Nanobody variants against a Rhizobium DUF982 domain-containing protein

Target, the DUF982 domain-containing protein: MPTEIWQTPIEIAVGGGDHFKSVKNSREALATLMTCWPEKGGKSFAIAKRACMKSLSGEAEHAAAARAFLEAAIEVGILRS

Starting binder, a nanobody: QVQLQESGGGLVQAGGSLRLSCAASGRPLSDFITGWYRQAPGKEREFVATILFSGRLKYADSVKGRFTISRDNAKNTVYLQMNSLKPEDTAVYYCAAFDIDKTPYTGGVVLQEYWGQGTQVTVSS

Predicted complex (target, then binder):
């Protein structure tokens, strides 16, 4: 099964802005949401988690997971631009 | 695909108000996450306000209650109404638009990000 790779990684600030993480697929996105997300109670967080899980199970497209992850990162203000 | 042009910046006294506009051409802004960022001299660019894909609004804590983001789809323009301005709000304000696209060859995931040129806001004491 080929590994999912996002051609443009989504880069986010972690550790209170001291470091950046380059997220390249739904597996990395899910891991990031579960281990180092600043605010786990937001609506976009829940939607992104579900979308990444569905992408990993083949129930949803990679782009849908990436869109949800992007929205979650912007909602909590950690997208590197 | 989309071009963004900010306007409405200027000099204002503390306690005053300004309204920034960001006019877009090419594609409807409703297709994007759209928002405002700002950069003060010697500081990193910081998030101000956004309209998410869902239409939900999000604000930085430092501007909550004072700034309002909105979009006029007929004019393809996003606005930032800035009230009760403080000297700390002095910065260049940038309009941004973000989307995820798929590549035609691989079906891969590509982050699309577009930025305006910025408009200066200066708040004097």
């Amino acid at each position: 099964m080929p590994t999912e790779i996002w051609q443009t990684p989504i880069e986010i600030a972690v550790g209170g802005g001291d470091h950046f993480k380059s997220v390249k697929n739904s597996r990395e996105a899910l891991a990031t949401l579960m281990t180092c997300w600043p605010e786990k109670g937001g609506k976009s967080f829940a939607i992104a988690k579900r979308a990444c899980m569905k992408s990993l199970s083949g129930e949803a497209e990679h782009a849908a997971a990436a869109r949800a992850f992007l929205e979650a990162a912007i909602e909590v203000g950690i997208l590197r631009s | 695909q989309v071009q963004l042009q900010e306007s409405g910046g200027g000099l204002v006294q503390a306690g005053g108000s300004l309204r920034l506009s960001c006019a877009a051409s090419g594609r409807p802004l409703s297709d994007f996450i759209t928002g405002w960022y700002r950069q003060a001299p010697g500081k990193e660019r910081e998030f101000v306000a956004t309209i998410l894909f869902s239409g939900r609004l999000k604000y930085a804590d430092s501007v909550k209650g004072r700034f309002t983001i909105s979009r006029d789809n007929a004019k393809n323009t996003v606005y930032l109404q800035m009230n009760s301005l403080k000297p700390e709000d002095t910065a260049v304000y940038y309009c941004a638009a973000f989307d995820i696209d798929k590549t035609p060859y691989t079906g891969g995931v590509v982050l699309q990000e577009y930025w305006g040129q910025g408009t200066q806001v200066t708040v004097s004491s």

The site centres on a target helix running from His62 to Glu75. Beside it lie the target's Ile5 to Thr8 loop, Lys43 and Ser44 on another helix, and Leu79 and Ser81 near the chain's end. The binder meets it mainly through three loops, CDR1, CDR2 and CDR3. Numbering is sequential along each chain, with no antibody scheme.

All structures and binding outcomes here are computed predictions, not measurements. Each design is made from the working design, the best so far, and compared with it.

1. Q: If Val109Pro goes into the binder, is the complex more or less stable?

A: More stable, by prediction, so Pro109 enters the working design. Like valine, this CDR3 proline rests against target Trp6, His62, Ala63 and Ala66. It keeps a backbone hydrogen bond to target Gln7, though one to Thr8 is absent in this model, and binder Thr103 now touches Gln7. Proline's ring may steady the loop in a shape that fits.

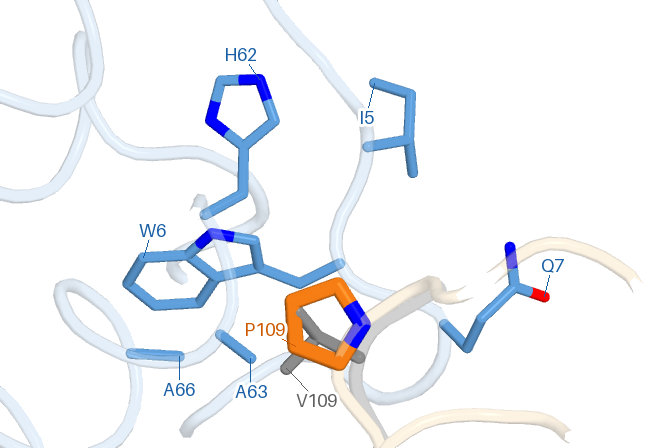
Val109Pro near target Trp6, Gln7, His62 and Ala66, with the old side chain gray, the new one orange and target residues blue. In every panel, a dashed line is a polar contact in that particular model; only those that persist from model to model count as bonds in the text.

2. Q: Does Phe53Arg favour or disfavour binding?

A: It strongly disfavours predicted binding. In CDR2, Phe53 lies against target Arg67, Leu70 and Glu71. The variant cannot be placed reliably, so its contacts offer no explanation, though a positive charge beside Arg67 is a plausible liability.

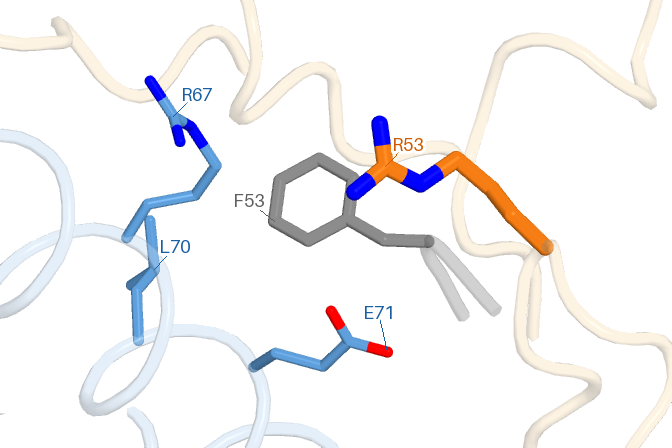
Phe53Arg beside target Arg67, Leu70 and Glu71.

3. Q: Is the design with Phe98Tyr and Gly108Arg worth pursuing?

A: Yes, it is predicted to bind far better, and both CDR3 changes are kept. Tyr98 preserves the ring's contacts with target Ile74 and Leu79 and adds a hydrogen bond to Ser81. Gly108 only grazes target Gln7, whereas Arg108 lies against both Ile5 and Gln7. Binder Thr50 loses touch with target Ile74. Since the changes arrive together, neither can be credited alone.

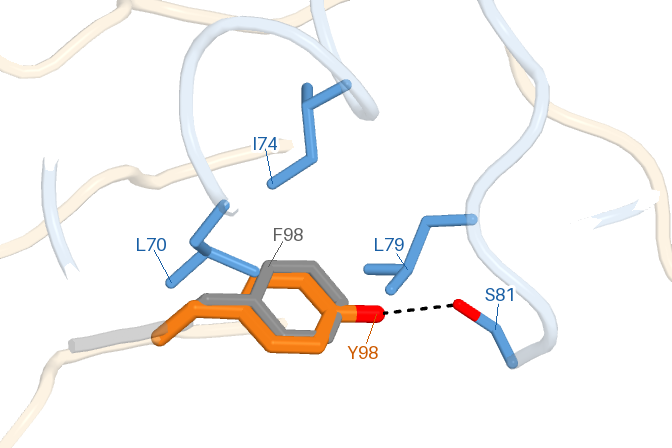
Phe98Tyr with target Ile74, Leu79 and Ser81.

4. Q: Gain, loss or no change from Leu111Ile?

A: A large predicted loss. This CDR3 position keeps its backbone hydrogen bond to target Thr8, but its packing shifts from target Leu70 to Thr8 and Ile10. The two side chains are equal in size, so leucine's branching probably matters for reaching the helix.

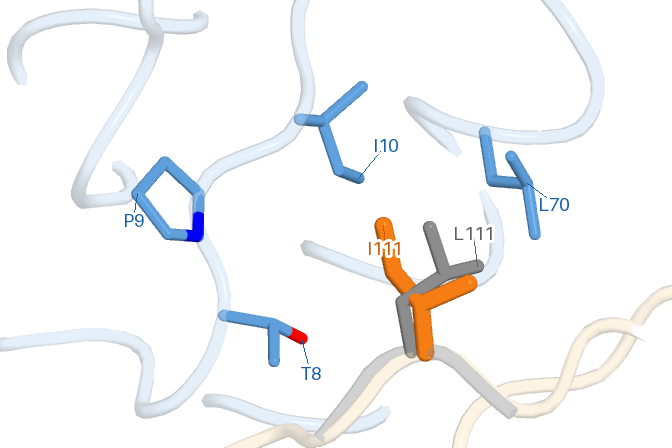
Leu111Ile among target Thr8, Ile10 and Leu70.

5. Q: Is the binder worse or better than the working design after Phe53Ile?

A: It is predicted to bind far worse. Ile53 retains its packing and backbone hydrogen bond with target Glu71 but gives up Arg67 and Leu70. Neighbouring contacts also shift, with binder Leu52 leaving target Glu75. Being hydrophobic seems insufficient without the ring's broad face.

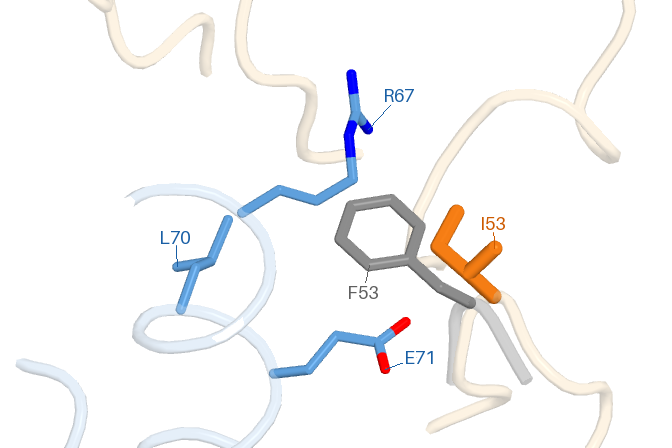
Phe53Ile beside target Arg67, Leu70 and Glu71.

6. Q: With Ile100Leu in the binder, is the complex more or less stable?

A: Much less stable, as computed. Ile100 in CDR3 nestles against target Ala63, Ala66, Arg67 and Leu70. The leucine variant yields no trustworthy arrangement, so a need for isoleucine's particular shape is only an inference.

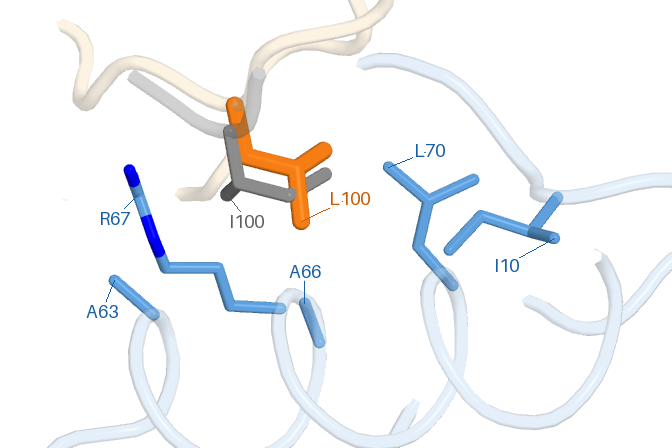
Ile100Leu with target Ala63, Ala66, Arg67 and Leu70.

7. Q: Does Pro109Leu favour or disfavour binding?

A: It heavily disfavours modelled binding. Leucine still touches target Trp6, His62 and Ala63, but loses Ala66 and the backbone hydrogen bond to Thr8, which proline makes in the current working design. Binder Ile100 also parts from target Ala63. The larger residue may push the loop out of place.

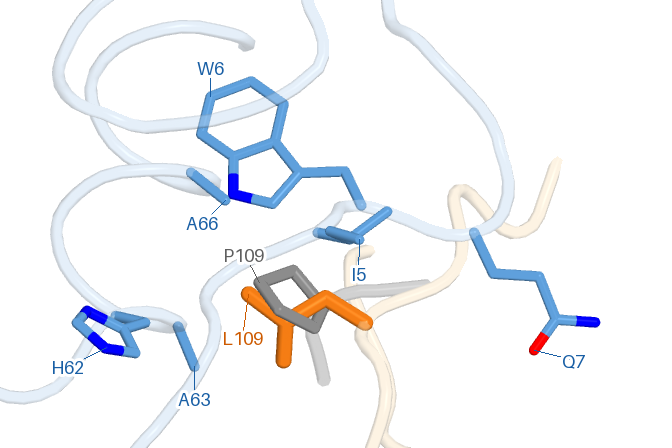
Pro109Leu near target Trp6, His62, Ala63 and Ala66.

8. Q: Is the Phe53Glu design worth pursuing?

A: No, it is expected to bind worse. Glu53 forms a salt bridge with target Arg67, but loses the ring's packing against Leu70 and Glu71 and sits near Glu71's negative charge. With both charges on this patch, attracting one probably means repelling the other.

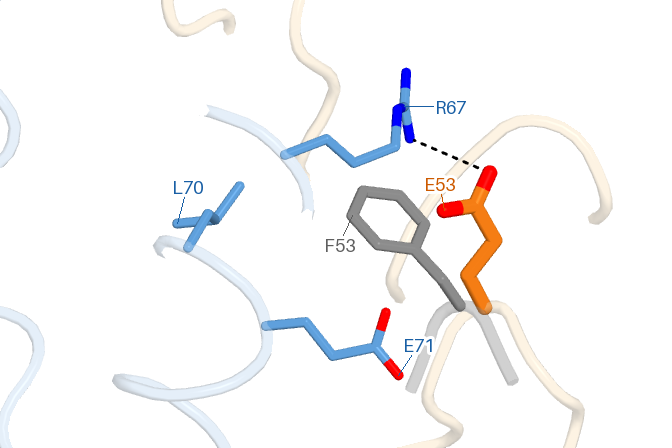
Phe53Glu beside target Arg67, Leu70 and Glu71.

9. Q: Gain, loss or no change from Pro109Phe?

A: A large computed loss. Proline fits between target Trp6 and the helix at His62, Ala63 and Ala66. The variant's placement is too uncertain to read contacts from, but crowding would fit both this result and leucine's.

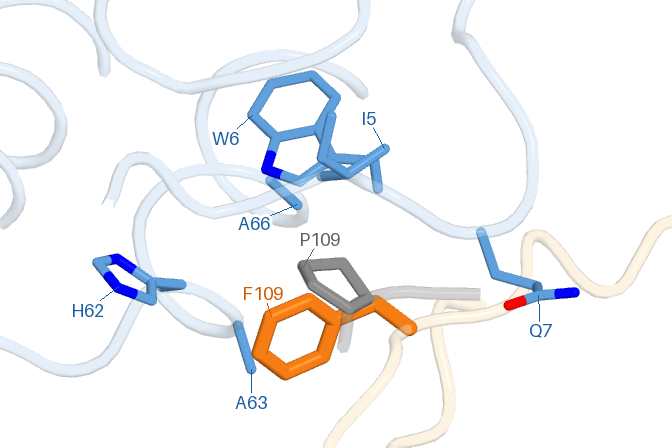
Pro109Phe near target Trp6, His62, Ala63 and Ala66.

10. Q: Does Ile100Arg make a worse or better binder than the working design?

A: A far worse one, by prediction. No dependable bound structure emerges. Isoleucine's patch includes target Ala63, Ala66 and Leu70 alongside positive Arg67, a setting that probably suits a long, positive side chain poorly.

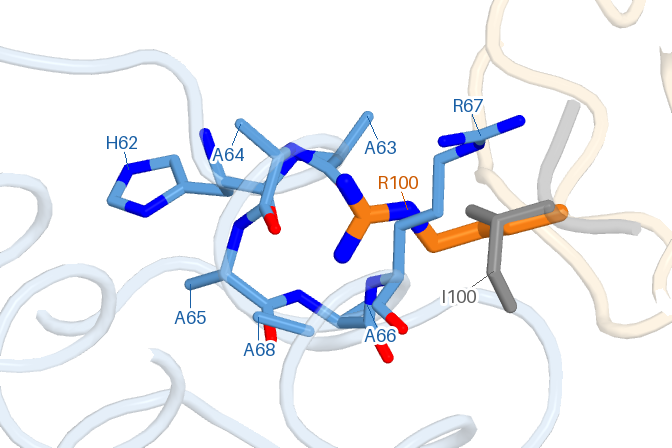
Ile100Arg laid onto the earlier design's pose, near target Ala63, Ala66 and Arg67.

11. Q: If Leu52Phe goes into the binder, is the complex more or less stable?

A: More stable in the prediction, and Phe52 joins the working design. This CDR2 residue touches target Glu71, Ile74 and Glu75 both before and after. Binder Phe53 loses target Leu70, and binder Ser54 loses a backbone hydrogen bond to target Glu71. The contacts do not explain the gain, though the ring may cover the same surface more fully.

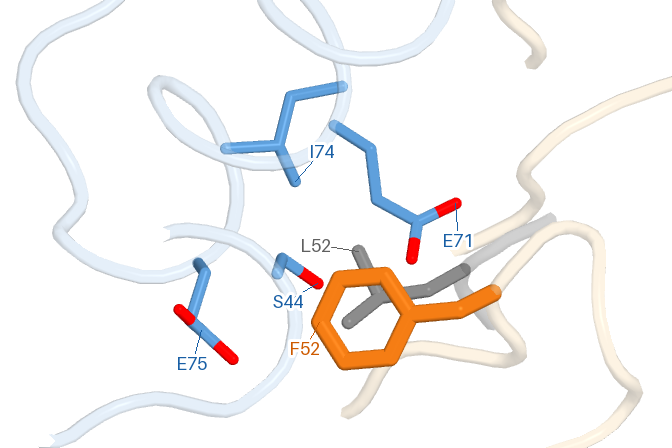
Leu52Phe with target Glu71, Ile74 and Glu75.

12. Q: Does Arg56Tyr favour or disfavour binding?

A: It disfavours predicted binding. Arg56 in CDR2 leans on target Lys43, hydrogen-bonds to Ser44 and forms salt bridges with Glu71 and Glu75. Tyrosine merely brushes Lys43 and Glu75, so the lost polar network is the likely cost.

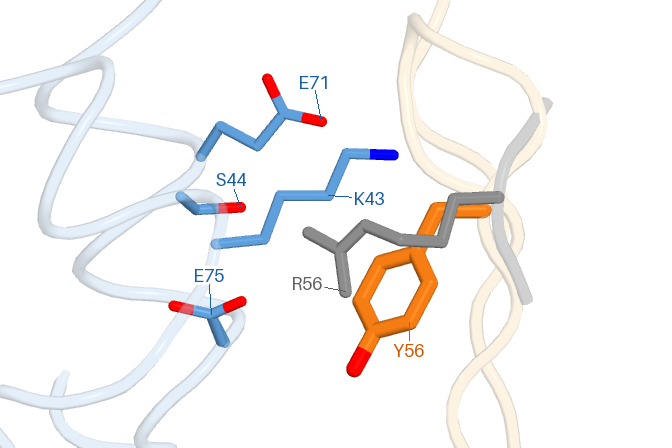
Arg56Tyr among target Lys43, Ser44, Glu71 and Glu75.

13. Q: Is the design with Arg56Lys and Ile100Val worth pursuing?

A: No, it is predicted to bind far worse, and its position on the target is uncertain. Lysine keeps the charge but may not span target Ser44, Glu71 and Glu75, while valine may underfill isoleucine's place on the helix. Either change, or both, could be responsible.

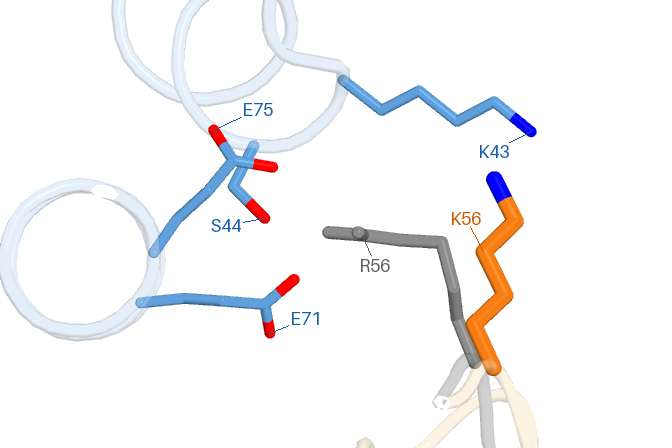
Arg56Lys laid onto the earlier design's pose, near target Ser44, Glu71 and Glu75.

14. Q: Gain, loss or no change from Arg56Ser with Pro109Val?

A: A large predicted loss, with no reliable structure to inspect. Serine cannot form arginine's salt bridges to target Glu71 and Glu75, and valine reverses the first design's change beside target Trp6. Both plausibly contribute, in unknown shares.

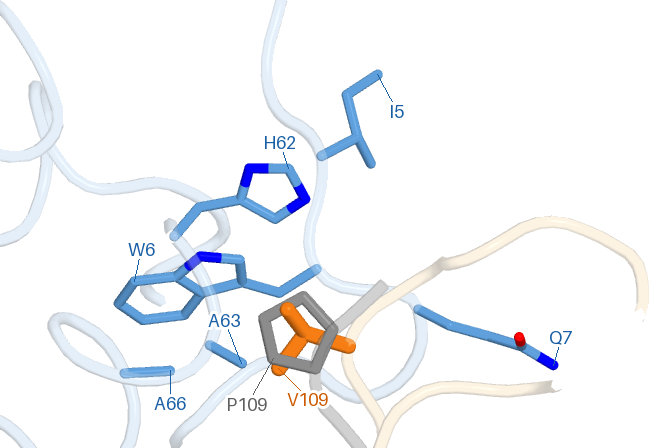
Pro109Val near target Trp6, Gln7, His62 and Ala66.

15. Q: With Phe52 now in the binder, is Phe53Arg worse or better than the working design?

A: It is modelled to bind worse, though the drop is milder than in design 2. Arg53 touches target Arg67, bringing like charges together, and loses phenylalanine's packing and backbone hydrogen bond with target Glu71. This fits the repulsion suspected earlier.

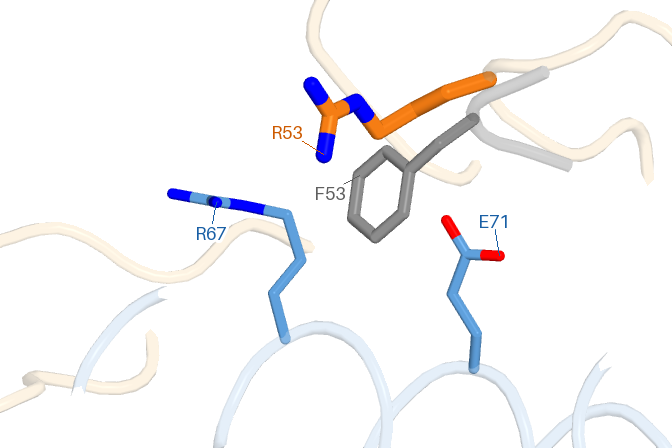
Phe53Arg beside target Arg67 and Glu71.

16. Q: With Arg56Asp in the binder, is the complex more or less stable?

A: Far less stable, as predicted. Asp56 pairs with target Lys43 but forfeits the links to Ser44, Glu71 and Glu75. The new salt bridge apparently cannot replace arginine's hold on the acidic patch.

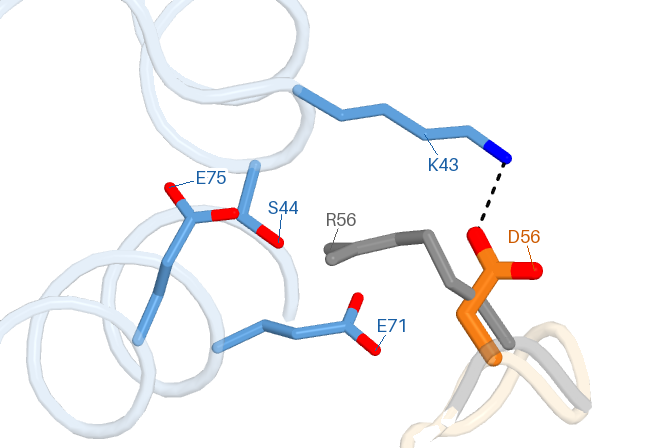
Arg56Asp among target Lys43, Ser44, Glu71 and Glu75.

Design 11 ranks best overall. It carries Leu52Phe, Phe98Tyr, Gly108Arg and Val109Pro, has a confidently modelled interface, and is predicted to bind far better than the start.

Its sequence: QVQLQESGGGLVQAGGSLRLSCAASGRPLSDFITGWYRQAPGKEREFVATIFFSGRLKYADSVKGRFTISRDNAKNTVYLQMNSLKPEDTAVYYCAAYDIDKTPYTGRPVLQEYWGQGTQVTVSS

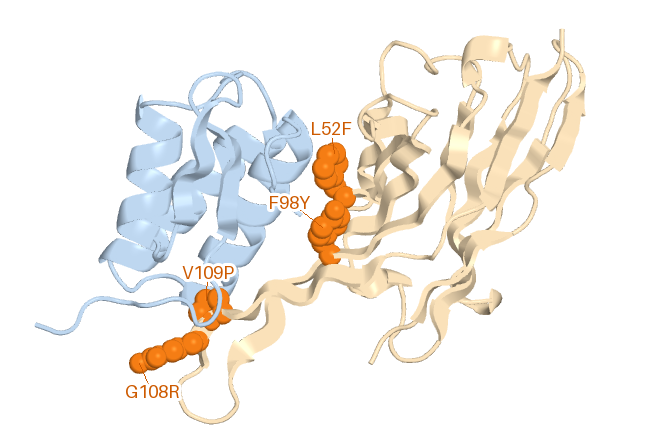
The whole final complex, with the target pale blue, the binder pale orange and side chains that differ from the start as orange spheres.

Against this target, the predictions favour closely fitted nonpolar side chains along the main helix, with matched charges at its edge. In CDR2, that means Phe52 over target Ile74, Phe53 spanning target Arg67 and Glu71, and a long, positive Arg56 reaching target Glu71 and Glu75. In CDR3, they favour Ile100 on the helix, compact Pro109 beside target Trp6, and Leu111 reaching target Leu70, with backbone hydrogen bonds to target Gln7 and Thr8. Binder Tyr98 and Arg108 are favoured as a pair.

The predictions argue against charge or loss of the ring at binder position 53, tyrosine or an acid at 56, arginine at 100 and bulk at 109. Even exchanging leucine and isoleucine at 100 or 111 carries a large predicted cost, so shape appears to matter there as well as hydrophobicity.